# Design review: a minibinder against a bacterial alkylated DNA repair protein

The binder covers the exposed side of a helix on the target, a bacterial alkylated DNA repair protein, together with the loops beside it. This surface mixes hydrophobic, polar and charged side chains. Structures and outcomes here are all model predictions, so experiments might show something different.

Target sequence: MIEPEVTICPDYFSPQAATELYIKLRDRIEWDERISARKTACFGLPYNYSGLTYDVTPMHPILTPICDRLQQTLGFEPNSCLINYYQDGRDKMGFHSDEIDNLEDGTQIIIISLGTERKLSFRSKADYSQRLQYLLPHGSLMYMSQKTQEFWSHAIKRANVMDGRISLTFRRIVPE

Starting binder, 63 residues: MSKYSKIFKEMIAILESNPTKEELRELRKKIKKIEKELENSKSQLDKQVKKYIKWKVEKKLEQ

At the start, the binder's third helix lays Val49, Tyr52, Trp55 and Lys56 along the target helix, while binder Ser43, Gln44 and Leu45 meet target loop residue Asp163. From the binder's first helix, Ile12 touches target Ile23 and Glu16 pairs with target Arg28. Each trial makes one replacement in the working design, the best so far, and is judged against it.

## The target helix and the Asp163 loop

Trial 1 makes Lys9→Tyr in the binder's first helix, where the lysine only grazes target Asp27. The replacement is predicted to be strongly damaging. The tyrosine rests against Asp27, but the salt bridge from binder Lys56 to target Glu20 disappears. That loss may contribute, as may removing a positive charge near an aspartate.

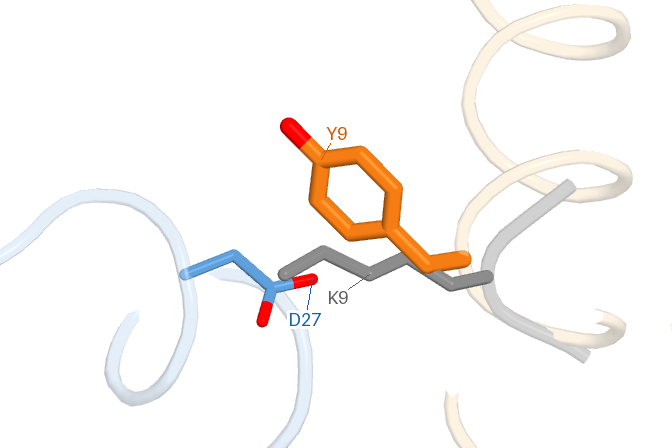
Lys9→Tyr beside target Asp27, with the old side chain gray, the new one orange and target residues blue. Each close-up shows one of several predicted models, with close polar atoms joined by dashes; some don't hold up in repeat predictions, and the text doesn't count them.

In trial 2, Leu45→Ala shortens a third-helix residue that lies against target Tyr22 and Asp163 and makes a backbone hydrogen bond to the latter. This is computed to be highly unfavorable, and the binder has no reliable placement. Alanine can offer the same backbone bond, so lost side-chain packing is the likelier cause.

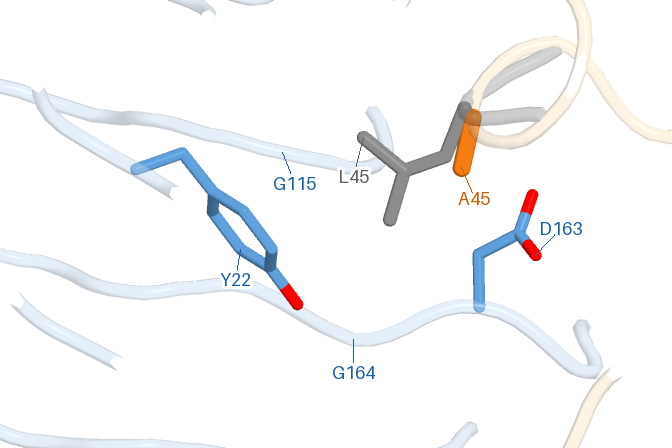
Leu45→Ala, overlaid on the working design's pose, with target Tyr22, Gly115, Asp163 and Gly164.

Trial 3 tests Tyr52→Asn. The binder's tyrosine spans target Gln16, Thr19, Glu20 and Ile23, and hydrogen bonds to Glu20. The change is predicted to impair binding severely. No dependable complex emerges, plausibly because a short amide cannot cover the helical turns that the ring does.

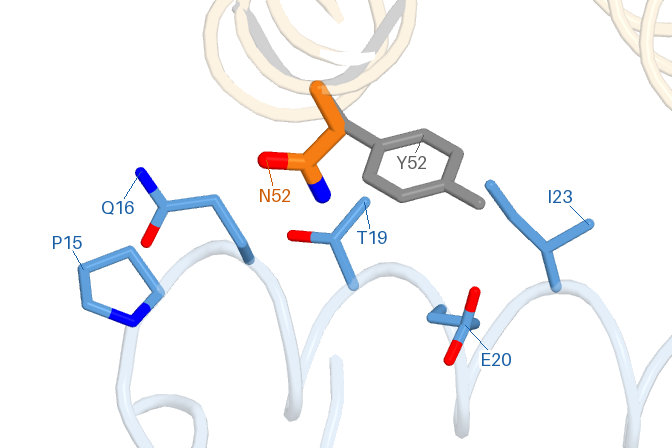
Tyr52→Asn, overlaid on the working design's pose, with target Gln16, Thr19, Glu20 and Ile23.

Leu45→Arg, in trial 4, puts a long, charged side chain where the binder's leucine meets target Tyr22 and Asp163. It is predicted to be very damaging, and the binding geometry is uncertain. Although an aspartate is nearby, the site seems to prefer compact hydrophobic bulk to a complementary charge.

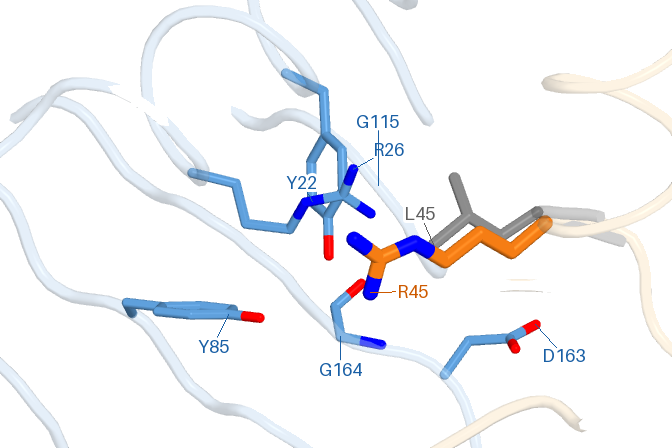
Leu45→Arg, overlaid on the working design's pose, near target Tyr22, Arg26, Tyr85 and Asp163.

Trial 5, Leu45→Ile, moves the branch point of the same side chain beside target Tyr22 and Asp163. The replacement is predicted to be tolerated, with no clear gain. Isoleucine keeps the leucine's contacts and also touches target Gly115, suggesting that similar hydrophobic volume serves equally well. The working design retains leucine.

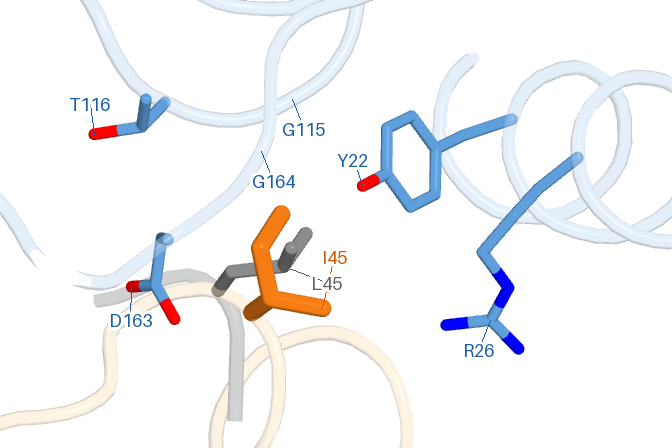
Leu45→Ile among target Tyr22, Arg26, Gly115 and Asp163.

In trial 6, Lys9→Met exchanges the binder lysine at the edge of target Asp27 for a neutral chain of similar shape. The result is computed to be strongly unfavorable, with no well-defined docking. Methionine and tyrosine both remove the charge, so attraction to Asp27 may matter more than the slight contact implies.

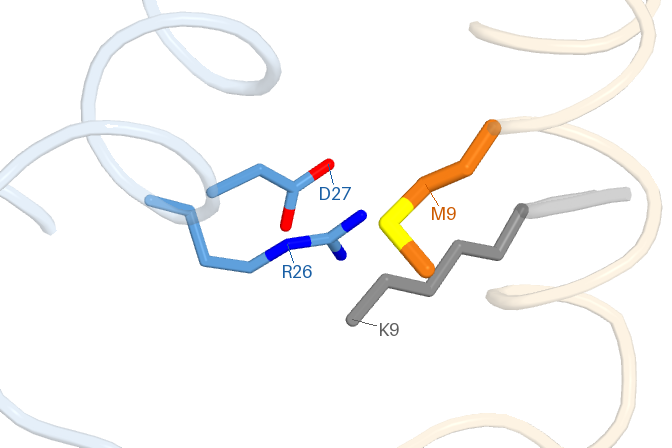
Lys9→Met near target Arg26 and Asp27.

Trial 7 makes Ser43→Asn in the loop before the binder's third helix, where serine hydrogen bonds to target Asp163. This is predicted to impair binding greatly. The binder cannot be placed with confidence; one possibility is that the larger amide fits poorly where a small hydroxyl meets the carboxylate.

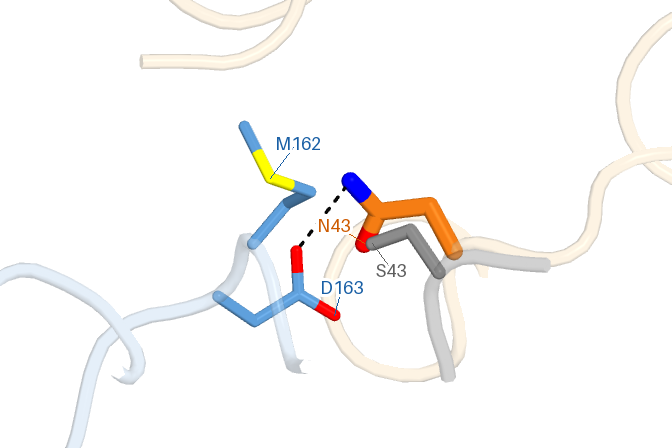
Ser43→Asn beside target Met162 and Asp163.

## Along the target helix, from Glu20 to Arg26

Lys56→Asp, in trial 8, reverses the charge of the binder residue that forms a salt bridge with target Glu20. It is predicted to be damaging. The aspartate finds no lasting partner, and binder Tyr52 loses its hydrogen bond to Glu20. Repulsion between the two acids could explain both effects.

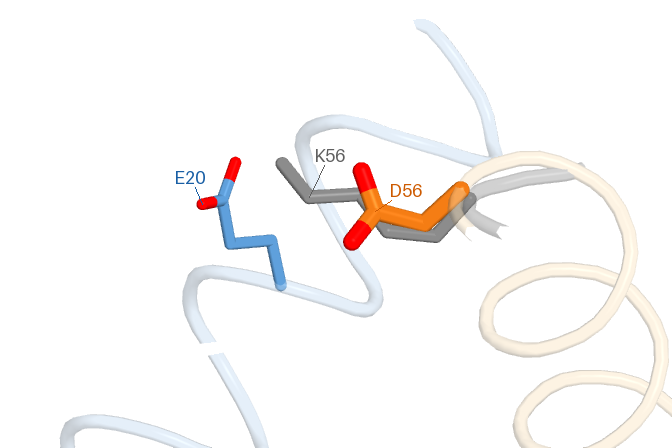
Lys56→Asp opposite target Glu20.

Trial 9 applies Val49→Ala to a third-helix residue that sits against target Ile23. The replacement is computed to be highly unfavorable and leaves the bound arrangement unresolved. Removing two methyl groups probably opens a gap beside this hydrophobic part of the target helix.

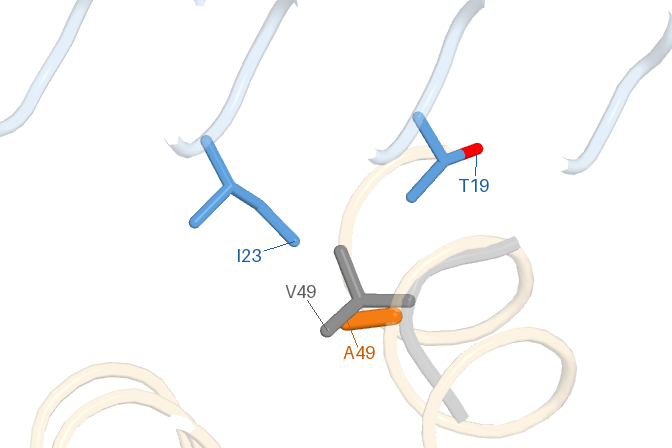
Val49→Ala, overlaid on the working design's pose, with target Thr19 and Ile23.

In trial 10, Ser5→Asp changes a first-helix residue that has no consistent contact with the target. This is predicted to improve binding. The aspartate forms a salt bridge with target Arg26, which likely gives that helix an extra attachment. Asp5 enters the working design.

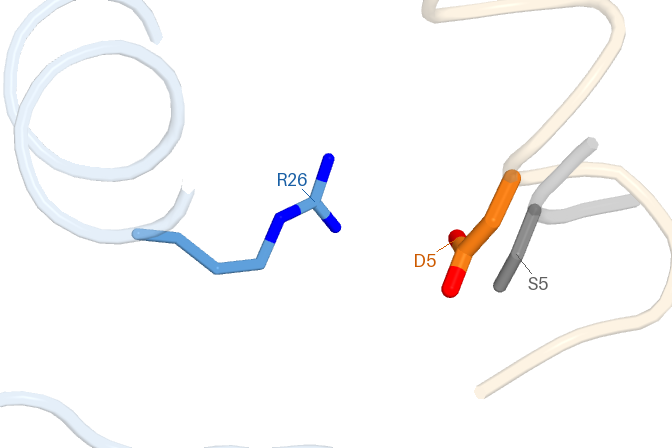
Ser5→Asp near target Arg26.

Trial 11 tests Lys56→Arg, keeping a positive charge on the binder residue paired with target Glu20. The change is computed to be about neutral, and lysine stays. Arginine makes no persistent target contact, so the salt bridge itself appears dispensable. Taken with the aspartate result, this suggests that the sign of the charge matters more than a fixed pairing.

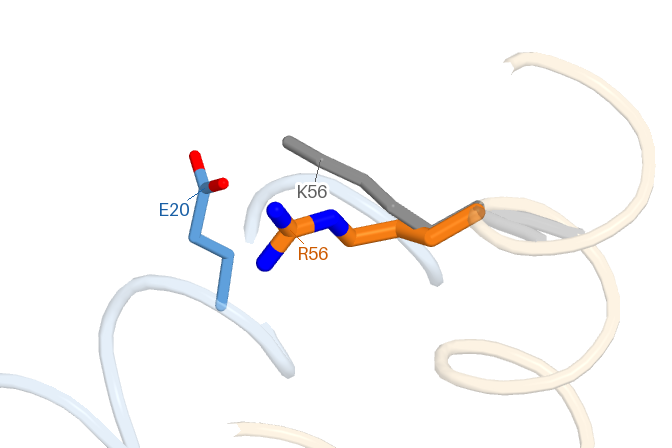
Lys56→Arg opposite target Glu20.

## The binder's loop and third helix

Trial 12 makes Ser43→Asn with Asp5 now present, again replacing the serine bonded to target Asp163. It is predicted to be severely damaging. Asparagine does hydrogen bond to Asp163 here, but binder Asp5 loses its salt bridge with target Arg26. Accommodating the longer side chain may shift the binder, though the contacts do not fully explain so large a penalty.

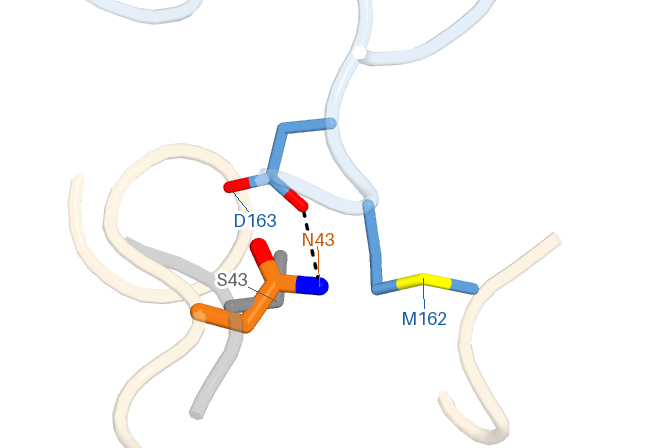
Ser43→Asn with target Met162 and Asp163.

In trial 13, Tyr52→Asn is applied to the same working design, removing the ring that covers target Gln16, Thr19, Glu20 and Ile23. The outcome is computed to be very unfavorable. Asparagine touches Gln16 and Thr19 and hydrogen bonds to the Gln16 backbone, but reaches neither Glu20 nor Ile23. Binder Ile12 also parts from target Ile23. The new bond apparently cannot make up for the lost coverage.

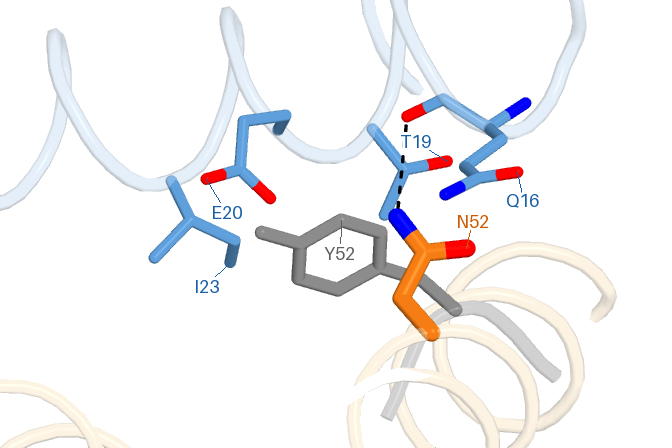
Tyr52→Asn with target Gln16, Thr19, Glu20 and Ile23.

Tyr52→Val, in trial 14, offers a branched hydrophobic side chain to that stretch of target from Gln16 to Ile23. It is predicted to impair binding sharply. Valine reaches only target Thr19, and binder Trp55 loses target Gln16, although binder Leu45 gains target Gly115. Hydrophobicity without the ring's reach seems insufficient.

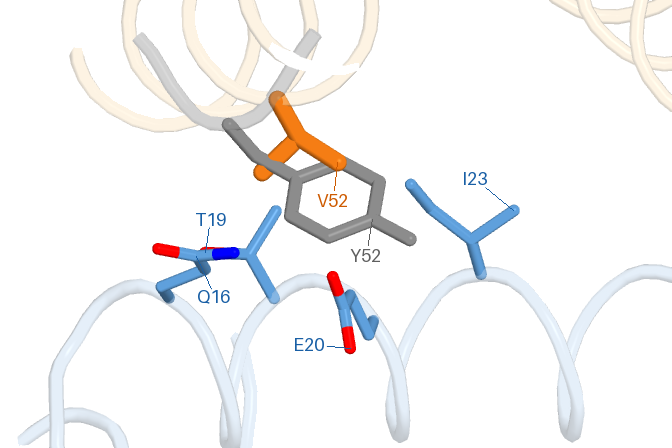
Tyr52→Val with target Gln16, Thr19, Glu20 and Ile23.

Trial 15 makes Tyr52→Lys, putting a flexible, positive side chain in place of the tyrosine that lies along the target helix and bonds to Glu20. This is predicted to be strongly damaging, and no trustworthy binding mode results. Length and a charge opposite to Glu20 probably cannot substitute for a broad, flat surface.

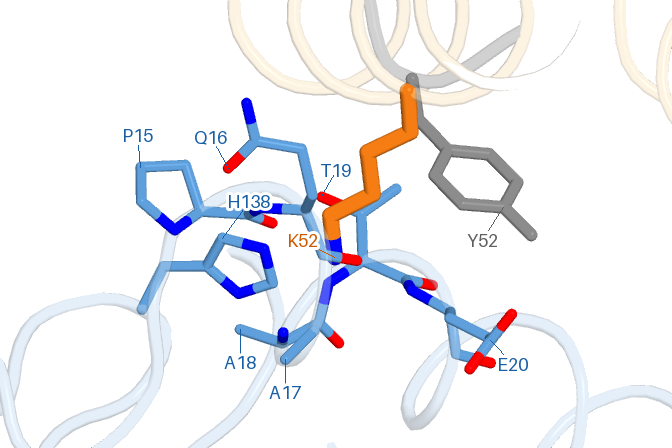
Tyr52→Lys, overlaid on the working design's pose, near target Gln16, Thr19, Glu20 and His138.

In trial 16, Gln48→Tyr alters a third-helix residue that only brushes target Thr19. The replacement is predicted to be advantageous. The ring settles against His138 in a target loop, while the salt bridge from binder Asp5 to target Arg26 is lost. The added aromatic packing presumably outweighs that loss. Tyr48 joins Asp5 in the working design.

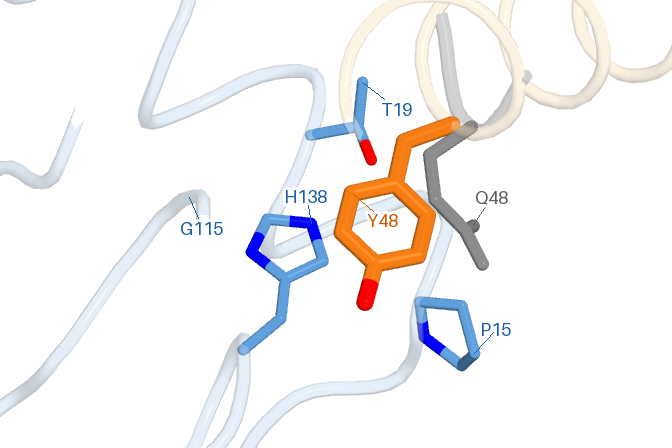
Gln48→Tyr among target Pro15, Thr19, Gly115 and His138.

Trial 17, Val49→Ile, adds one carbon to the binder side chain resting on target Ile23. It is computed to be favorable, and Ile49 is kept. The partner is still Ile23, so the gain probably comes from filling the same space more closely, which agrees with the penalty for alanine.

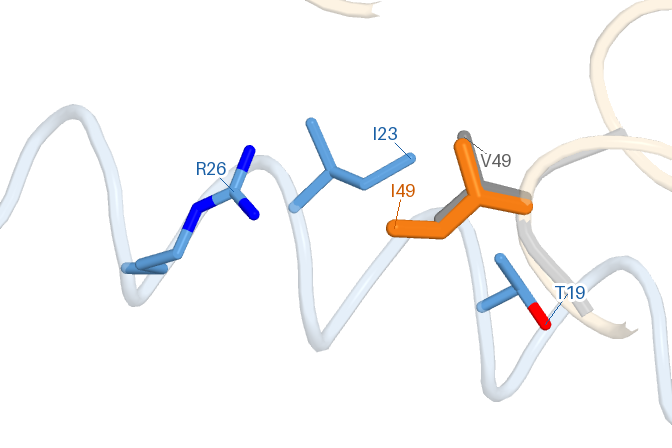
Val49→Ile with target Thr19, Ile23 and Arg26.

## The interface as a whole

The best design combines Ser5→Asp, Gln48→Tyr and Val49→Ile. Together they are predicted to improve binding greatly over the start, and the interface is modelled with confidence.

Final binder sequence: MSKYDKIFKEMIAILESNPTKEELRELRKKIKKIEKELENSKSQLDKYIKKYIKWKVEKKLEQ

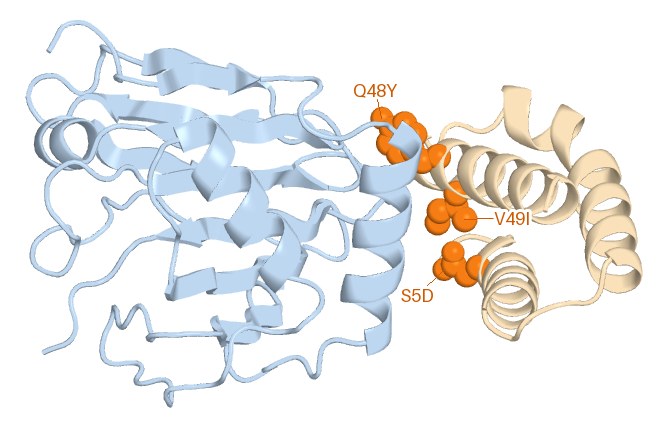
The final complex, with the target pale blue, the binder pale orange and side chains that differ from the start as orange spheres.

The predictions favor a binder whose third helix covers the target with large, well-fitted side chains. They favor tyrosine at binder position 52, across target Gln16 to Ile23, and another at 48 against target His138. Binder position 49 does best with isoleucine against target Ile23, and position 45 takes leucine or isoleucine beside target Tyr22.

Around this packing, the predictions favor binder Ser43 at target Asp163, Lys9 near target Asp27, and lysine or arginine at 56 near target Glu20. Binder Asp5 helps when introduced, but its salt bridge is absent from the final complex, so its continuing value is uncertain. Binder Ile12, Glu16, Gln44 and Trp55 also contact the target, though no trial tests them.

The changes to avoid in the binder, by these predictions, are alanine at 45 or 49, arginine at 45, asparagine at 43, loss of the positive charge at 9, an acid at 56, and trading the ring at 52 for a small or flexible side chain.